Interviewer: What is the target?

Designer: A protein annotated as chlorophyllide reductase from Hyphomicrobiales, possibly just one domain of it. The site spans helices, strands and loops, mixing hydrophobic side chains with lysines and arginines.

Interviewer: The target sequence is MPFFHRKTALAIVGAAATLMQPFAATALPSTAKGQISVGQVMEMIEKADSSPTARQTLVAYVAGVGEAAGVMVDTIGNGGSRIVSCKNAFRLDTGSVRAALKTGAPRQSTWSETPATPLIVADMVKRAGCRIKN

The starting binder, a nanobody, is QVQLVESGGGLVQAEGSLRLSCLVSGDIFLFAWMGWYRQAPGKQREFVARILSEEYIHYADSVRGRFTISKDNSKKTLYLQMGSLQPEDTAVYYCRLEDEEDYWGQGTQVTVSS

A model of the two together, with the target as the first chain:
């Protein structure tokens, strides 16, 4: 599974927010393994129009996911040859993220323990039409 | 080109077990949802199970607890372990790979006798 280790970077952000009053970013939980949960991402989406903090956090998260995936596709190779190629550029927006999460985690009762990022990436690479060269 | 070939179907007594396999061939990105669907005579095709990875597995309510989906990327094979089979499970079972072009196999017949 992903190499998150429940990294201190996420915990450090959570700890700083915990020292603040109620409604800090730590109000909705990450998964037990410290991964960003479907619940957290869906809350950022629901609050983006009314909360500048939620909107900024959502934008940073979505951009980070897309850029990291792009770096990995560009750098994964075999003897200098790229082994992953895609028909279309990677595209992420609030709509595609919401759809991917609802499709991959249709029962809201599971959201607090369901990691969000793999669902978003799987949908993004599907829409991009990616292939592995042999 | 991508092809999906199901195998493992057959005739089994009620309460029996079967394991279906779906072999994927061709150039394709394997981080994708794969699943099993089934179609009984005179009925619409219905969802059975789908998997992205061991952490992302969905089952239809009618098969939860009796069927287990799994995927072996090194063998490019999707599996469905079917236990506690009932006559209502009789259908043609189809493998699906969710890609931009959305691939389906030709199906394997499962018949559960009472």
């Amino acid at each position: 599974m992903p190499f998150f280790h429940r990294k201190t970077a996420l915990a450090i952000v959570g700890a700083a927010a915990t020292l603040m009053q109620p409604f800090a970013a730590t109000a909705l939980p990450s998964t037990a393994k410290g991964q960003i949960s479907v619940g957290q991402v869906m809350e950022m989406i629901e609050k983006a129009d009314s909360s500048p903090t939620a909107r900024q956090t959502l934008v940073a998260y979505v951009a980070g996911v897309g850029e990291a995936a792009g770096v990995m596709v560009d750098t994964i190779g075999n003897g200098g040859s790229r082994i992953v190629s895609c028909k279309n550029a990677f595209r992420l927006d609030t709509g595609s993220v919401r759809a991917a999460l609802k499709t991959g985690a249709p029962r809201q009762s599971t959201w607090s323990e369901t990691p969000a990022t793999p669902l978003i990436v799987a949908d993004m690479v599907k829409r991009a039409g990616c292939r592995i060269k042999n | 080109q991508v092809q999906l070939v199901e195998s493992g179907g057959g005739l089994v007594q009620a309460e029996g077990s079967l394991r279906l396999s779906c072999l994927v061939s061709g150039d394709i990105f394997l981080f994708a949802w794969m699943g099993w669907y089934r179609q009984a005579p005179g009925k619409q095709r219905e969802f059975v199970a789908r998997i992205l990875s061991e952490e992302y597995i969905h089952y239809a309510d009618s098969v939860r607890g009796r069927f287990t989906i799994s995927k072996d990327n090194s063998k490019k094979t999707l599996y469905l372990q079917m236990g506690s089979l009932q006559p209502e499970d009789t259908a043609v079972y189809y493998c699906r790979l969710e890609d931009e072009e959305d691939y389906w196999g030709q199906g394997t017949q499962v018949t559960v006798s009472s």

How should I read the results?

Designer: Every structure and outcome here is a computed prediction, untested by experiment. Numbering is sequential along each chain, without an antibody scheme.

Interviewer: The first variant combines L30I and E98D. Binder L30 grazes target I132, and E98 forms a salt bridge with target K126. What happens?

Designer: It ranks better and becomes the current lead. I30 still only grazes I132, while D98 keeps the bridge and also rests against K126. The shorter acid may fit more snugly, though either mutation could be responsible.

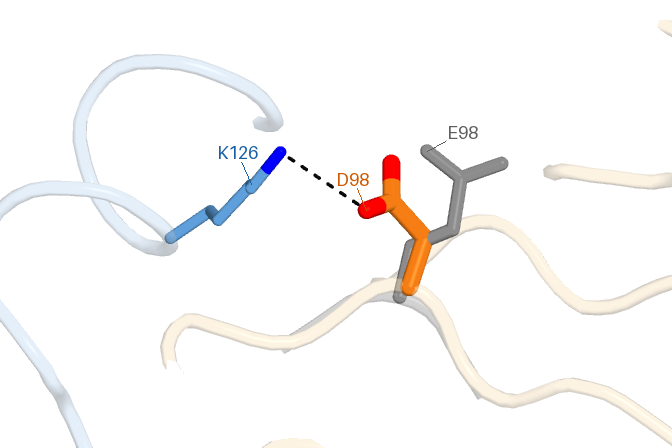
E98D beside target K126, with the old side chain gray, the new one orange and target residues blue. These views use one predicted model apiece and draw its polar contacts as dashes; only those that persist from model to model count as bonds in the text.

Interviewer: What about F29W with E100D? In CDR1, F29 lies against target V125, C130 and I132. In CDR3, E100 pairs with target K87 and touches G129.

Designer: This ranks better, so both mutations join the lead. W29 additionally reaches V84, D100 adds a bridge to R131, and binder D27 now touches I132. Fuller hydrophobic coverage and extra charge pairing could each contribute.

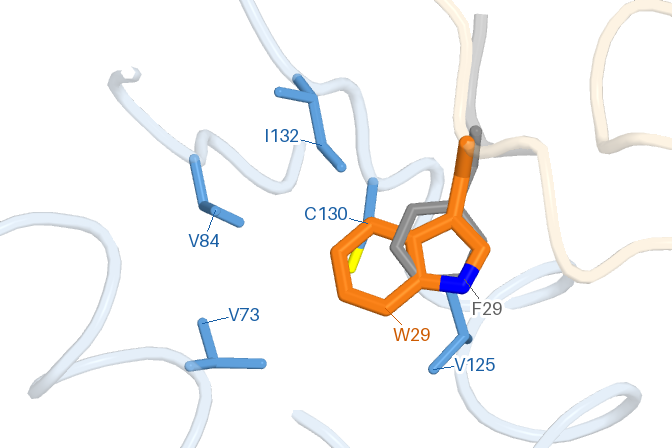
F29W with target V73, V84, V125, C130 and I132.

Interviewer: And G26A, where the CDR1 glycine has no steady target contact?

Designer: The variant ranks worse. Alanine finds no lasting partner either. Binder D27 and I28 gain contacts, but D27 loses target K133, and W29 loses V84 and V125. Glycine's flexibility may help seat the loop.

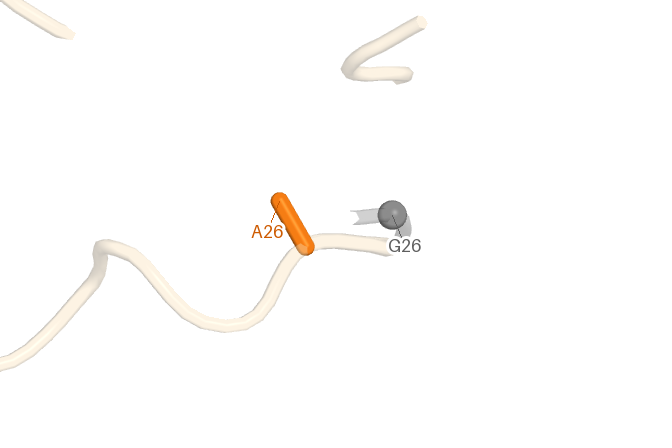
G26A, with no target residue close enough to be drawn.

Interviewer: Next door is D27R. Binder D27 touches target I132 and K133 and makes backbone-mediated hydrogen bonds with R131 and N134.

Designer: That ranks worse than the lead. R27 retains only the K133 contact. A long, positive side chain probably suits this basic stretch poorly.

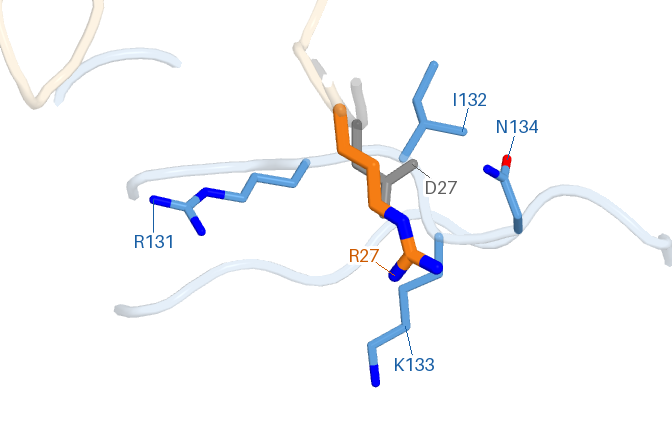
D27R with target R131, I132, K133 and N134.

Interviewer: Take Y56E with D100E. In CDR2, Y56 covers target T114, P115, P118 and L119 and hydrogen-bonds to the P115 backbone. D100 bridges K87 and R131 and touches G129.

Designer: Far worse, and the model cannot place the binder reliably. Since E100 was tolerated earlier, I suspect the swap of a ring for a charge on a largely nonpolar patch.

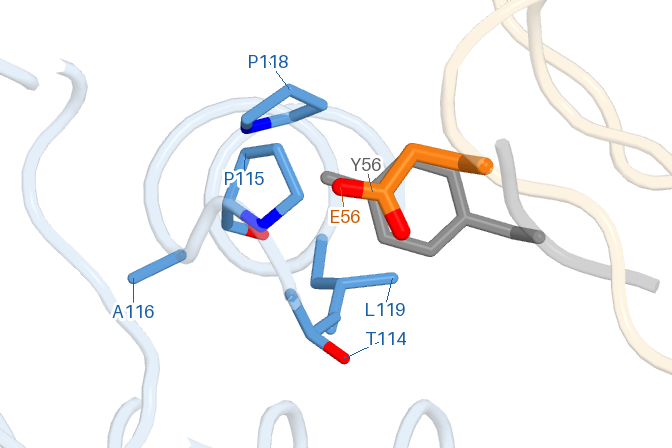
Y56E with target T114, P115, A116, P118 and L119.

Interviewer: How does W29E fare? The tryptophan contacts target V84, V125, C130 and I132.

Designer: It ranks far worse. E29 touches V125 and K126, hydrogen-bonds to the K126 backbone and bridges R131, but gives up V84, C130 and I132. New polar contacts apparently cannot replace a buried aromatic ring.

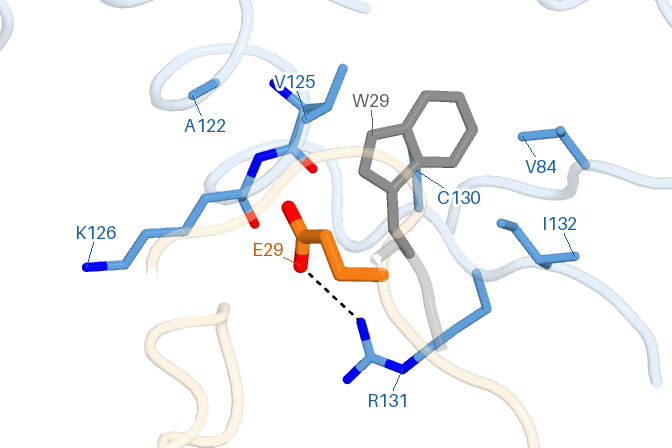
W29E with target residues including V84, V125, K126, C130, R131 and I132.

Interviewer: Consider D27Q with E55D. D27 holds the target's R131 to N134 stretch, and CDR2's E55 pairs with target K33.

Designer: Together they rank worse. Q27 touches I132 and K133 without the old hydrogen bonds, and D55 has no stable partner, perhaps being too short. Either loss could matter.

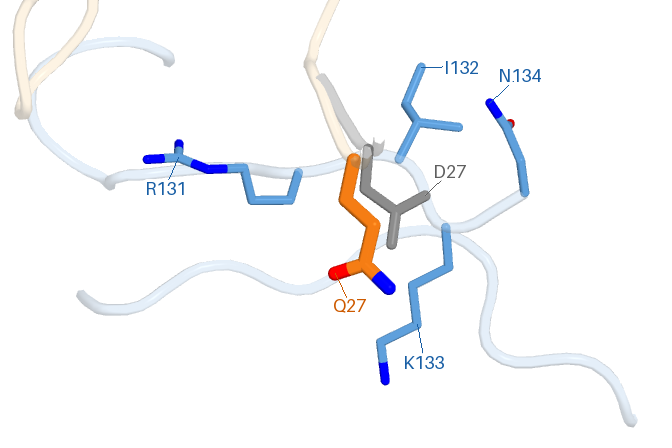
D27Q with target R131, I132, K133 and N134.

Interviewer: And G26L with Y103W? G26 lacks a steady partner, and binder Y103 only brushes target R131 in the current lead.

Designer: The pair ranks worse. Neither new side chain gains a contact, and binder W29 again loses V84 and V125. The echo of G26A points toward position 26, without clearing W103.

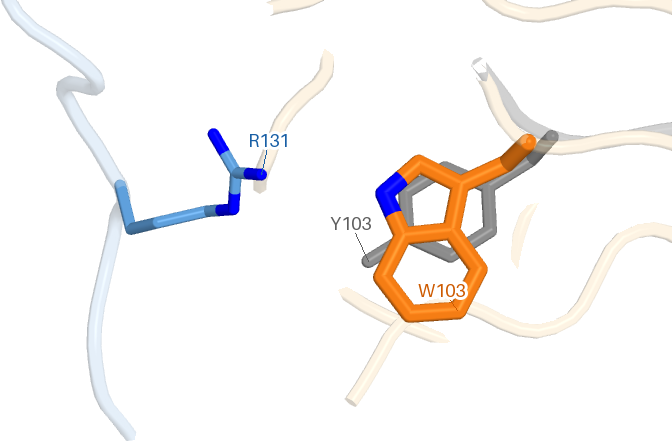
Y103W beside target R131.

Interviewer: What of R50D with D98S? Binder R50 hydrogen-bonds to the backbone of target T103, and D98 pairs with K126.

Designer: This ranks far worse, with no dependable binding arrangement predicted. Aspartate cannot donate arginine's hydrogen bond, and serine cannot form a salt bridge, so two anchors may go at once.

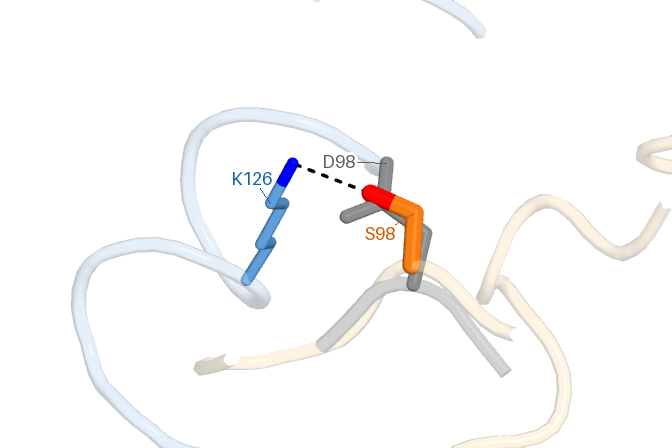
D98S beside target K126.

Interviewer: Now Y56M with D99E. Y56 covers the target's proline patch, and CDR3's D99 bridges target R131.

Designer: The ranking is far worse. M56 loses P118 and the P115 hydrogen bond, while binder H58 loses P106 and W33 loses G104. E99 keeps its bridge, which hints at the missing tyrosine, although the longer acid could also interfere.

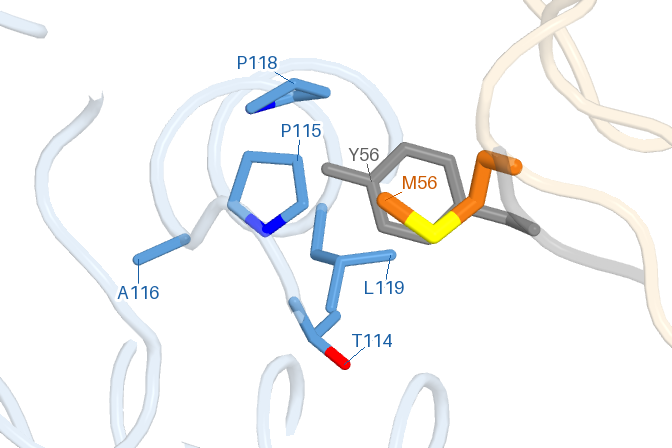
Y56M with target T114, P115, A116, P118 and L119.

Interviewer: Suppose R50L comes with D99P, replacing the partners of target T103 and R131?

Designer: That variant ranks far worse, and its placement is too uncertain to read contacts from. Neither side chain can make the original polar interaction, and proline may also distort CDR3.

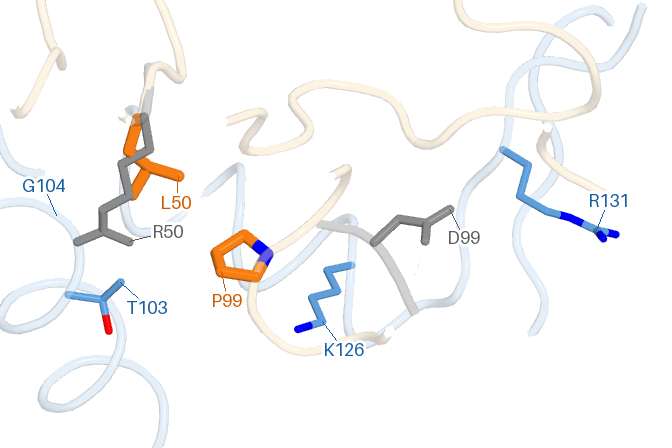
R50L and D99P with target T103, G104, K126 and R131.

Interviewer: How about F31Y with D99N? CDR1's F31 sits against target P118 and A122, and D99 pairs with R131.

Designer: It falls far down the ranking. Y31 keeps both contacts, but N99 merely skims K126 and R131, and binder W29 loses V84 and I132. The lost charge is a plausible cause, though the added hydroxyl isn't excluded.

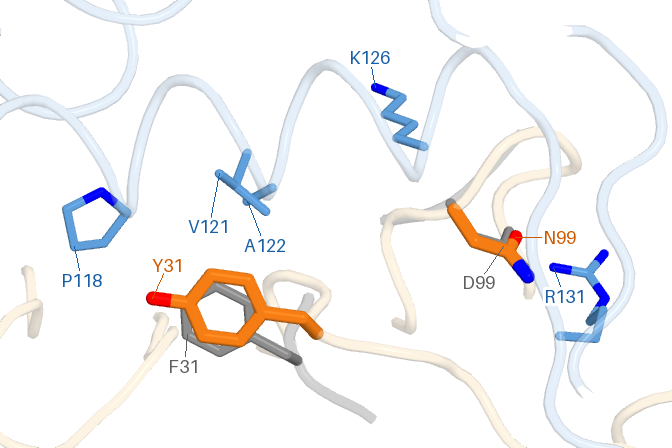
F31Y and D99N with target P118, V121, A122, K126 and R131.

Interviewer: And Y103Q, at the binder tyrosine that brushes target R131?

Designer: It ranks better and becomes the current lead. Q103 itself hardly touches R131, but binder E101 gains a bridge to it, and I28 gains a backbone hydrogen bond with target I132. The benefit may be indirect, with a slimmer side chain letting neighbors settle.

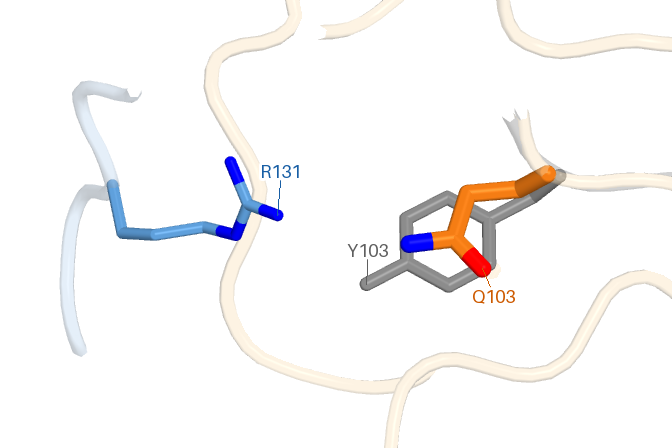
Y103Q beside target R131.

Interviewer: What about Y56F with D99K? Y56 covers target T114, P115, P118 and L119, bonding to P115, and D99 bridges R131.

Designer: The combination ranks far worse. F56 keeps the packing but loses the hydrogen bond. K99 loses the bridge, and binder W29 comes away from V84, V125 and I132. Repulsion from R131 may compound the loss of the hydroxyl.

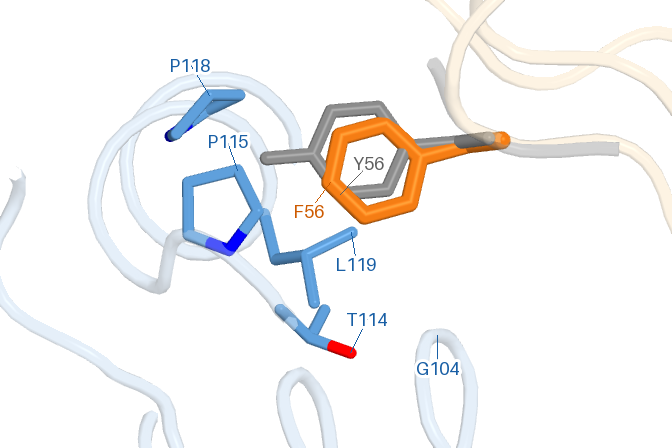
Y56F with target G104, T114, P115, P118 and L119.

Interviewer: And F31S with L52G? Both binder residues touch target A122, and F31 also meets P118.

Designer: This ranks far worse, and the model settles on no trustworthy complex. Shrinking both probably strips hydrophobic cover from the target helix.

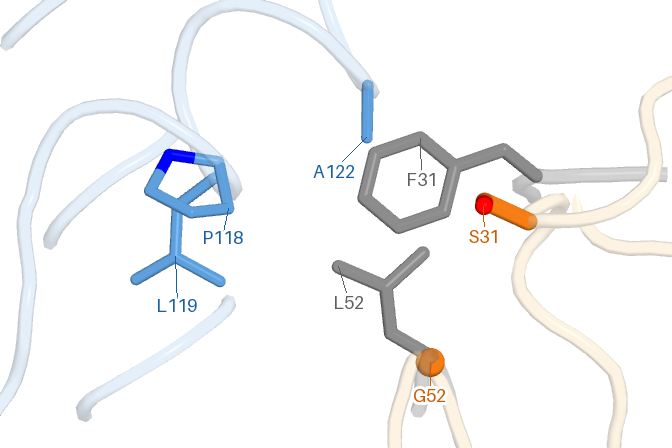
F31S and L52G laid onto the earlier design's pose, with target P118, L119 and A122.

Interviewer: Which design comes out best overall?

Designer: The one carrying F29W, L30I, E98D, E100D and Y103Q. It ranks far better than the start, with a confidently predicted interface. Its sequence is QVQLVESGGGLVQAEGSLRLSCLVSGDIWIFAWMGWYRQAPGKQREFVARILSEEYIHYADSVRGRFTISKDNSKKTLYLQMGSLQPEDTAVYYCRLDDDEDQWGQGTQVTVSS

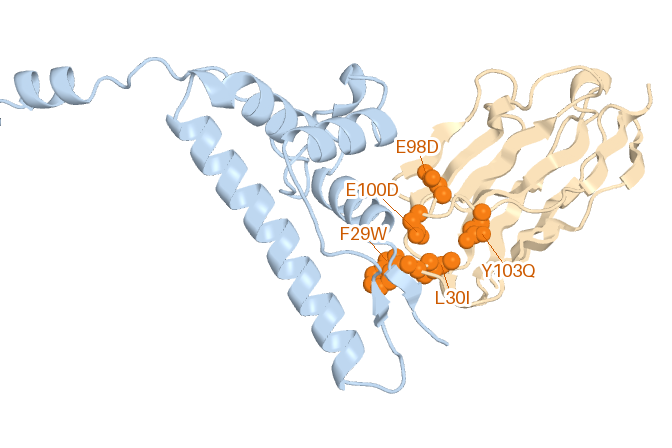
The final complex, with the target pale blue, the binder pale orange and side chains that differ from the start as orange spheres.

Interviewer: So what does this target want from a binder?

Designer: The predictions favor a large aromatic at binder position 29, against target V84, V125, C130 and I132, supported by G26 and D27. They favor acids at binder positions 98 to 101, with aspartate at the first three, facing target K87, K126 and R131, and glutamine over tyrosine at 103.

They also favor keeping binder F31 and L52 against the target helix, Y56 on the proline patch, and R50 bonded to target T103, though these, like D99, were only changed in pairs. They argue against charge on the hydrophobic patches, positive residues facing the basic stretch, and replacing G26.